# Shaping a nanobody against an antitoxin domain

A lone tryptophan sits in one of the helices of this target, an antitoxin Xre/MbcA/ParS-like toxin-binding domain-containing protein from Rhodanobacteraceae.

Target sequence: MDLADNPHVKGVVQAVEAISGDRDKAVAWLQEPIATFGGKTALELVAECRTDDLLGYIQSFESGYVG

Starting nanobody: EVQLVESGGGVVQPGGSLRLSCAASGFTFSRYILYWYRQAAGIERELIASILDSGTTHYVDSVKGRFTISRDNSENTMYLQMNSLRAEDTGLYYCARLNKGRSIFAPPPDPGYSYWGQGTLVTVSS

Co-folded model of the target and the binder:
């Protein structure tokens, strides 16, 4: 998967950056296992066409304010 | 104040069934991903199931096909239907909603980053 050309991956990075304020960590996070999804990574979820589920997970942090 | 109250635990024989409930208050229930955790005789809590606000579910391999997570947004209640119970399922069962701490990079099961109740005990004994 080419990170630079995949609009779903770009959207995930943007969503994580928006809540965290840290683009470098958001990009690195794409390869971190996520317990909520059985240890799958964000990149694996995008490859499985589960980006909506992943964005829902990311958005669950929004009501705590990025700030 | 956010509150989560688990119920429905008990003593069952192997192969038996239980249905756990998680009553929630103090937040907009329908907008959150919810989780079931369990803690067996060790000191670590184990995530076993999650249900997104969309209704999509995920399970760890050890409970797939045996446990079903569900939610009723009109009743602010999440459920865990547990079938074909085994001795290894014995433990305290907690429902959880993530604390909105400042970082997605520090995910559960850290107690400082999750809201959960006191748990409901499930004992599977032969």
């Amino acid at each position: 998967m080419d990170l630079a050309d995949n609009p779903h991956v770009k959207g995930v990075v943007q969503a994580v950056e928006a809540i965290s304020g840290d683009r470098d960590k958001a990009v690195a996070w794409l390869q971190e296992p996520i317990a909520t999804f059985g240890g799958k990574t964000a990149l694996e979820l995008v490859a499985e066409c589960r980006t909506d589920d992943l964005l829902g997970y990311i958005q669950s942090f929004e009501s705590g304010y990025v700030g | 104040e956010v509150q989560l109250v688990e119920s429905g635990g008990g003593v069952v024989q192997p192969g038996g069934s239980l249905r756990l409930s998680c009553a929630a208050s103090g937040f907009t229930f329908s907008r959150y991903i919810l989780y079931w955790y369990r803690q067996a005789a060790g000191i670590e809590r184990e995530l076993i199931a999650s249900i997104l606000d969309s209704g999509t579910t995920h399970y760890v391999d050890s409970v797939k096909g045996r446990f079903t997570i569900s939610r009723d947004n009109s009743e602010n209640t999440m459920y865990l239907q547990m079938n074909s119970l085994r001795a290894e399922d014995t433990g305290l069962y907690y429902c959880a909603r993530l604390n909105k701490g400042r970082s997605i990079f520090a995910p559960p099961p850290d107690p400082g980053y999750s809201y959960w109740g006191q748990g409901t005990l499930v004992t599977v004994s032969s």

Every structure, gain, loss and tie here is computed rather than measured. Each mutant is compared with the template, the best design so far, and only improvements are carried forward. Numbering is sequential along each chain, not by an antibody scheme.

## CDR2 and its surroundings

Problem. Classify the effect of His58→Asp in CDR2 on binding as increased, decreased or unchanged.

Solution. Increased, by prediction, and the mutant becomes the template. The starting nanobody has no reliable placement on the target. Now Asp58 rests against target Phe37 and forms a salt bridge with target Arg50, a charge pair that plausibly anchors the loop.

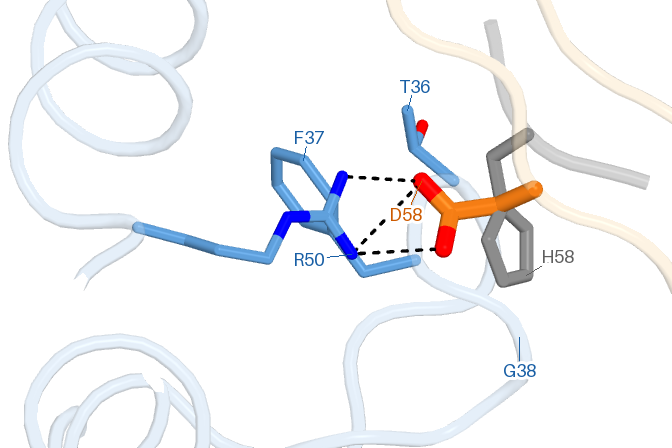
His58→Asp near target Phe37 and Arg50, with the old side chain gray, the new one orange and target residues blue. In every panel, a dashed line is a polar contact in that particular model; some don't hold up in repeat predictions, and the text doesn't count them.

Problem. If you try Thr56→Val, what outcome do you anticipate?

Solution. A predicted improvement, which is kept. Valine gives up threonine's hydrogen bond to target Asp53 but still lies against it. Binder Ile33 and Ile104 gain contact with target Ser60 and Tyr57 respectively, while binder Leu52 leaves target Asp53. Better overall packing may outweigh the lost bond.

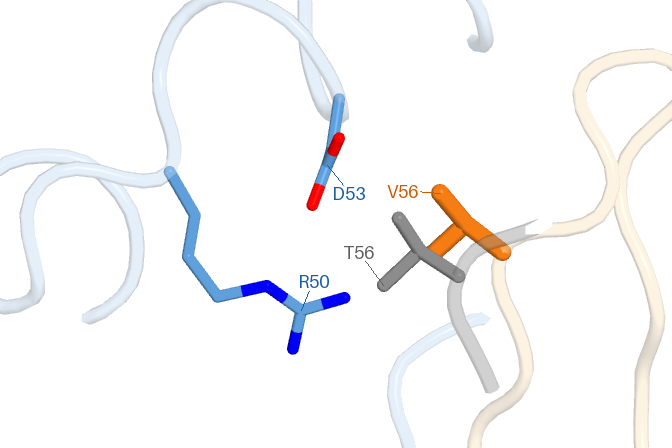
Thr56→Val beside target Arg50 and Asp53.

Problem. Is the nanobody's Asp53→Asn mutant a stronger or weaker binder than the template?

Solution. Weaker, as modelled. Neither side chain holds a lasting contact with the target. Binder Leu98 loses target Phe61, so removing the charge may act indirectly.

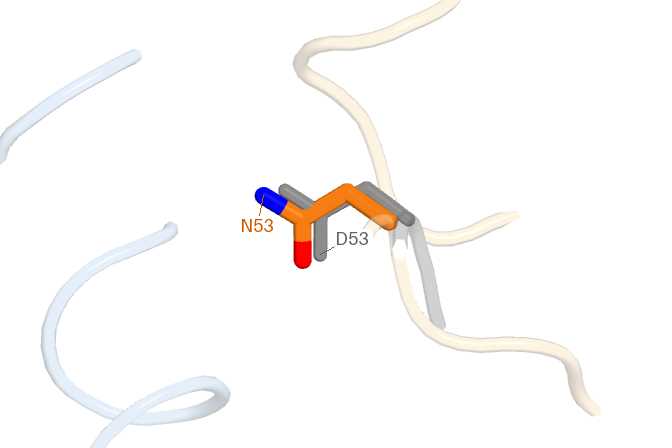
Binder Asp53→Asn, with no target residue near enough to draw.

## CDR3 and the hydrophobic patch

Problem. Does Ile104→Leu in CDR3 increase binding, decrease it or leave it unchanged?

Solution. Predicted binding decreases. Isoleucine nestles among target Val16, Ile19, Trp29, Tyr57, Ile58 and Phe61. Leucine misses Ile19 and Ile58, and binder Ile33 and Phe105 also lose contacts. Both isomers are hydrophobic, so their branching probably decides the fit.

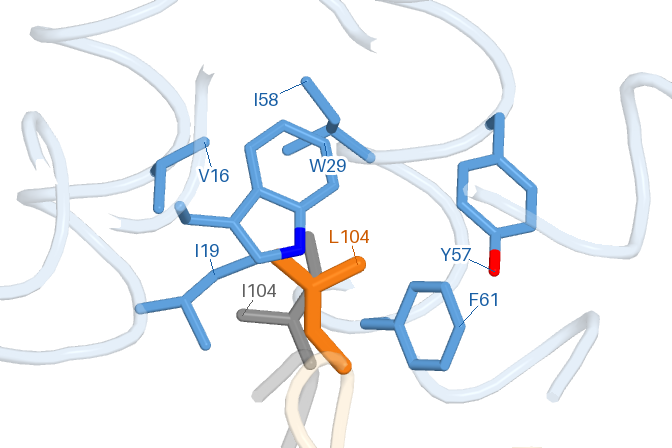
Ile104→Leu among target Val16, Ile19, Trp29, Tyr57, Ile58 and Phe61.

Problem. What would you expect from Gly101→Ser?

Solution. A computed improvement, and serine joins the template. Glycine grazes target Gly64, whereas serine grazes target Glu62. Binder Ile33 and Ile104 lose target Ser60 and Val16 respectively. These contacts do not explain the gain.

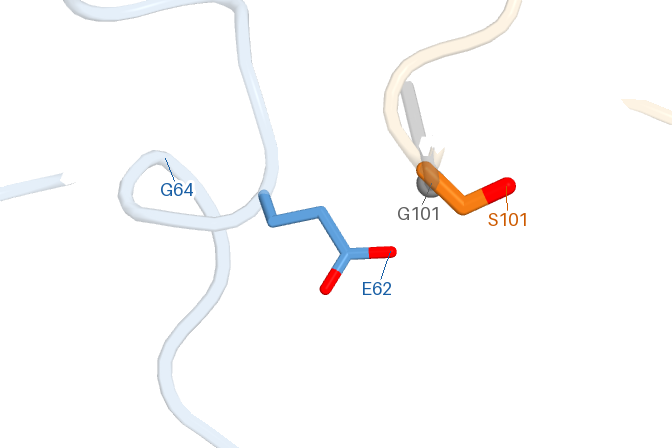
Gly101→Ser near target Glu62 and Gly64.

Problem. Does Arg102→Ala together with Pro109→Asn make a stronger or weaker binder?

Solution. Stronger, by prediction, and both are kept. Binder position 102 only brushes target Phe61 either way, and position 109 has no stable contact. Elsewhere, binder Ile104 regains target Val16 and binder Tyr113 meets target Phe61. The loop may settle better, but neither mutation can be credited alone.

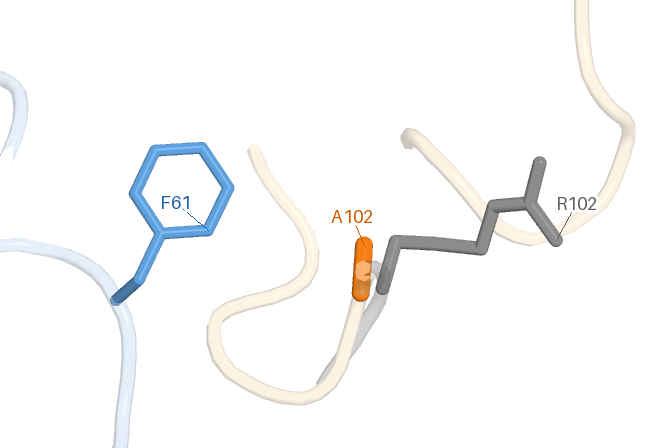
Arg102→Ala near target Phe61.

Problem. Classify the effect of Leu98→Asp on binding.

Solution. Greatly decreased, as computed. Leucine leans on target Phe61, while aspartate finds no steady partner. Binder Lys100 and Ser101 also lose the hydrogen bonds they make to target Glu62 in the template. A carboxylate probably suits this aromatic surface poorly.

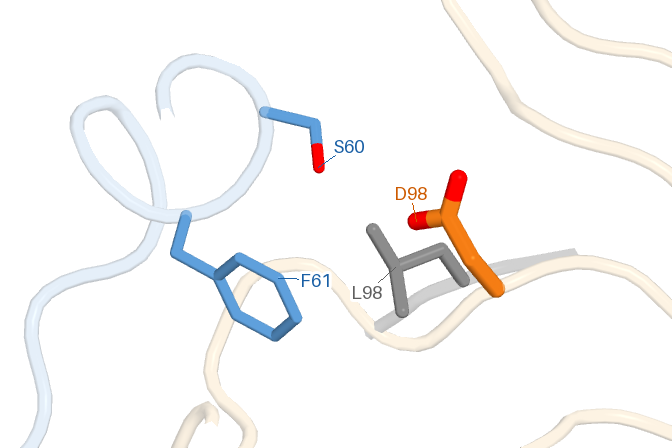
Leu98→Asp beside target Ser60 and Phe61.

Problem. If you try Tyr113→Phe, what do you anticipate?

Solution. Essentially no predicted change, so tyrosine stays. The ring still meets target Phe61, although the hydrogen bond to target Tyr57 disappears and binder Ile104 loses target Val16. The hydroxyl appears dispensable.

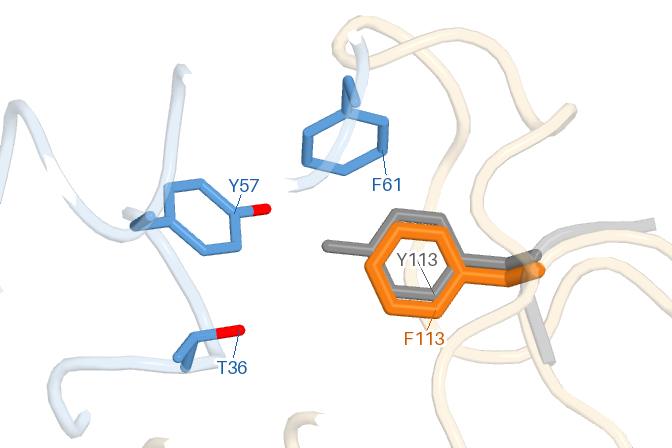
Tyr113→Phe with target Thr36, Tyr57 and Phe61.

Problem. Made on the present template, is the Ile104→Leu mutant stronger or weaker?

Solution. Much weaker, as modelled. Leucine reaches target Ile58 this time but again misses target Ile19. The nanobody shifts, and its Lys100 and Ser101 release target Glu62. The fit at position 104 seems to influence how the whole loop sits.

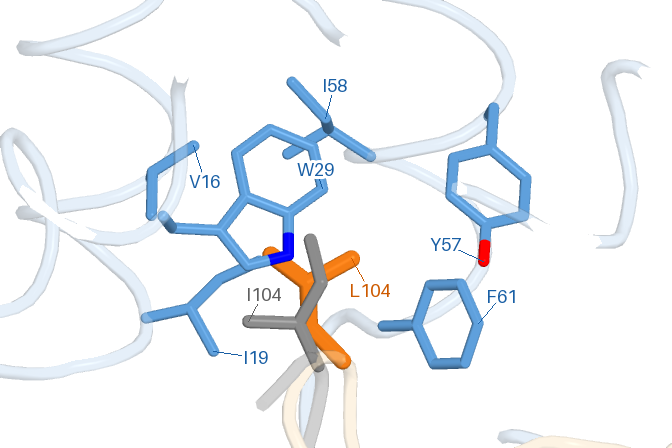
Ile104→Leu surrounded by target Val16, Ile19, Trp29, Tyr57, Ile58 and Phe61.

## The target's loops and neighbouring helices

Problem. Is binding increased, decreased or unchanged by Leu52→Thr in CDR2?

Solution. Sharply decreased, by prediction. Leucine presses against target Phe37, whereas threonine makes no lasting contact, probably being too short and polar. A new contact between binder Lys100 and target Ser60 does not compensate.

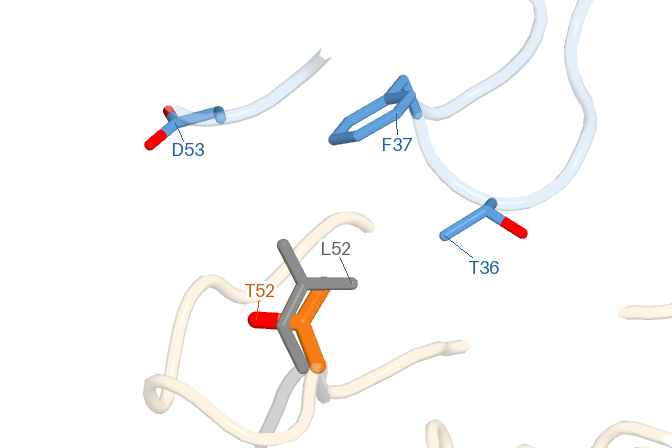
Leu52→Thr near target Thr36, Phe37 and Asp53.

Problem. What outcome would you anticipate for Lys100→Arg?

Solution. Essentially no computed change, and lysine remains. Both residues lie against target Glu62 and bond to it backbone to backbone, which requires no particular side chain. Arginine adds a hydrogen bond to the backbone of target Ser60, while binder Ile104 loses target Val16.

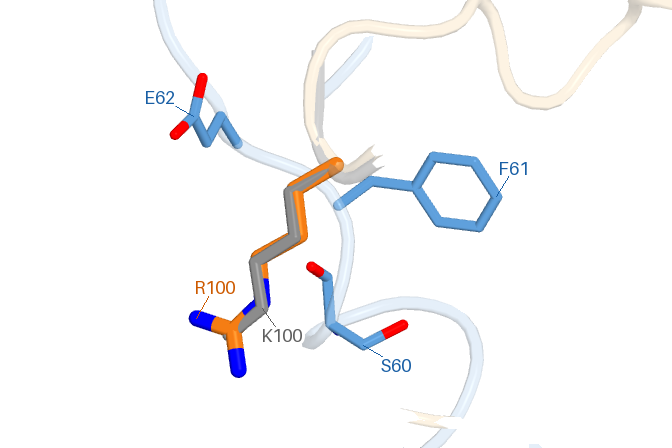
Lys100→Arg alongside target Ser60, Phe61 and Glu62.

Problem. Is a mutant carrying Lys100→Leu and Phe105→Glu stronger or weaker than the template?

Solution. Far weaker, by prediction, with no reliable bound arrangement. In the template, Lys100 holds target Glu62, and Phe105 fits against target Val16, Ser20, Lys25, Ala26 and Trp29. Replacing that ring with a charge is a plausible cause, but the mutations are not tested separately.

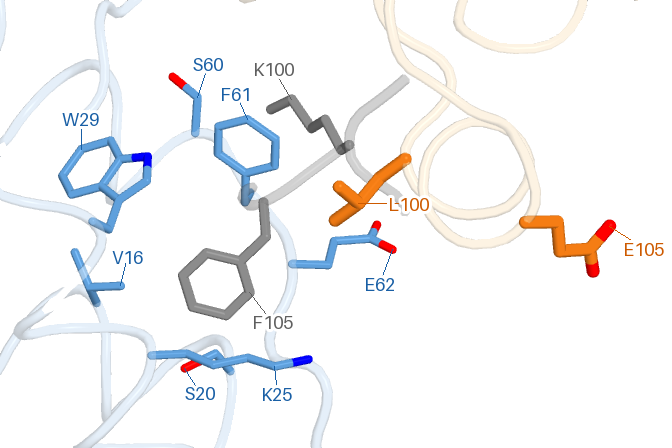
Phe105→Glu and Lys100→Leu laid onto the template's pose, with target residues including Val16, Trp29 and Glu62.

Problem. Classify the joint effect of Val56→Lys and Thr57→Glu.

Solution. Modelled binding is greatly decreased. Lysine keeps valine's contact with target Asp53 but brings a positive charge against target Arg50. Glutamate loses threonine's faint touch on that arginine, and binder Phe105 loses target Ala26. Repulsion may contribute, though either mutation could be responsible.

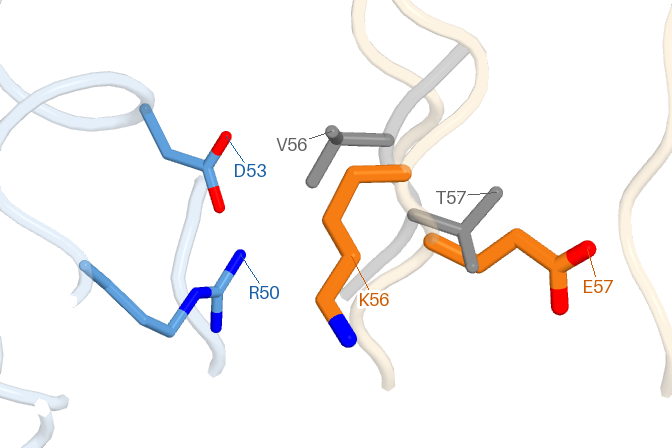
Val56→Lys and Thr57→Glu near target Arg50 and Asp53.

Problem. What do you expect from Val56→Ile combined with Lys100→Arg?

Solution. Essentially no predicted change, so neither is adopted. Isoleucine meets target Asp53 as valine does, and arginine keeps target Glu62 while adding target Ser60. Since Lys100→Arg alone is neutral, isoleucine appears tolerated too.

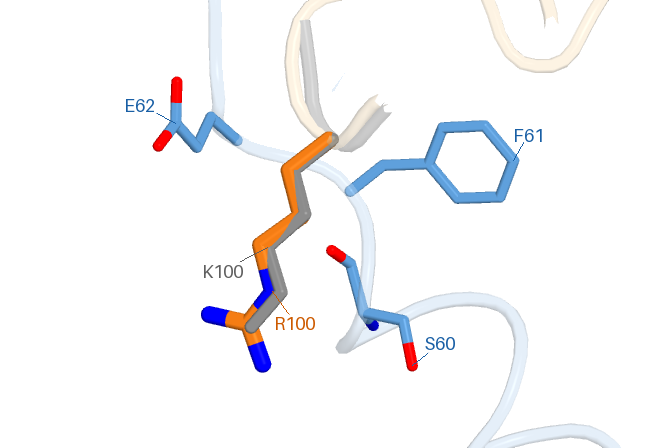
Lys100→Arg with target Ser60, Phe61 and Glu62.

Problem. Does Val56→Lys with Tyr59→Arg give a stronger or weaker binder?

Solution. Much weaker, as computed. Lysine forms a salt bridge with target Asp53 yet still crowds target Arg50, while binder position 59 only skims target Gly38 either way. Hydrogen bonds from CDR3 to target Glu62 and Tyr57 vanish. Both mutants containing Lys56 fare badly, which casts suspicion on it without isolating it.

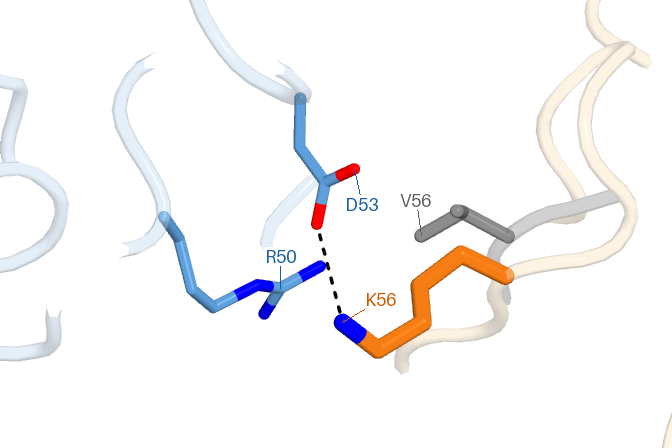
Val56→Lys beside target Arg50 and Asp53.

Problem. Classify the effect of Leu52→Val plus Ser103→Arg.

Solution. A large predicted decrease. Valine retains contact with target Phe37, and arginine, like serine, hardly reaches target Phe61. Elsewhere, the hydrogen bonds to target Glu62 break and binder Ile104 loses target Tyr57. The local contacts do not reveal which mutation is responsible.

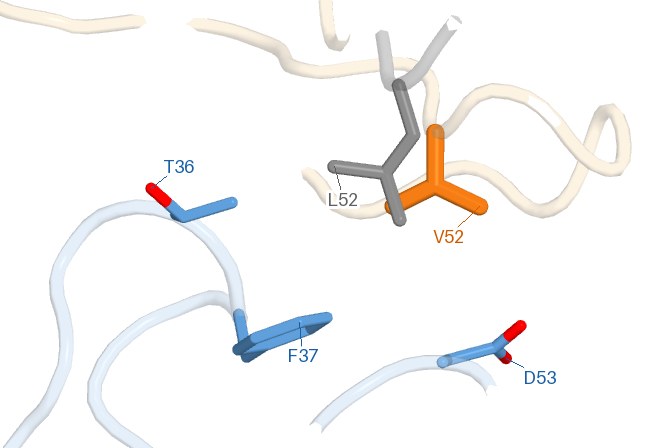
Leu52→Val near target Thr36, Phe37 and Asp53.

Problem. If you try the reversion Ser101→Gly, what do you anticipate?

Solution. Essentially no modelled change, and serine stays. Its hydrogen bond to target Glu62 gives way to a glancing contact. Serine's earlier advantage may depend on the surrounding loop, which has since changed at positions 102 and 109.

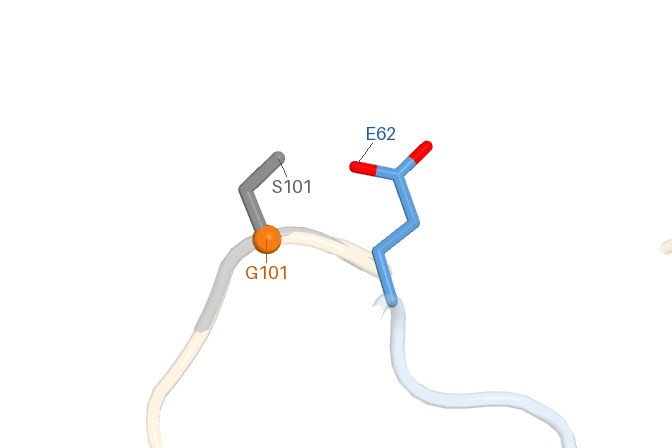
Ser101→Gly beside target Glu62.

## The whole interface

The best design carries Thr56→Val, His58→Asp, Gly101→Ser, Arg102→Ala and Pro109→Asn. It is predicted to bind far better than the start, with a confidently modelled interface.

Final nanobody: EVQLVESGGGVVQPGGSLRLSCAASGFTFSRYILYWYRQAAGIERELIASILDSGVTDYVDSVKGRFTISRDNSENTMYLQMNSLRAEDTGLYYCARLNKSASIFAPPNDPGYSYWGQGTLVTVSS

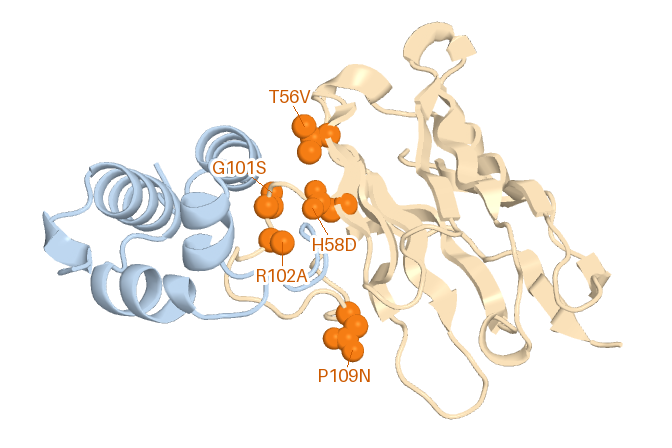
The final complex, with the target pale blue, the binder pale orange and side chains that differ from the start as orange spheres.

The predictions favor a hydrophobic CDR3, with Ile104 and Phe105 around target Trp29, and Leu98 and an aromatic ring at position 113 against target Phe61. Beside them, the backbone of binder position 100 pairs with target Glu62, whether it carries lysine or arginine.

In CDR2, they favor Leu52 against target Phe37, Asp58 opposite target Arg50, and a branched nonpolar residue, valine or isoleucine, at position 56. The binder's own Asp53 is preferred to asparagine despite lacking a steady contact.

They argue against leucine at binder position 104, aspartate at 98 and threonine at 52. Lysine at 56 and glutamate at 105 also look unfavorable, though only paired mutations implicate them. Overall, well-fitted nonpolar side chains and complementary charge appear to matter more than the hydroxyl hydrogen bonds at binder positions 101 and 113.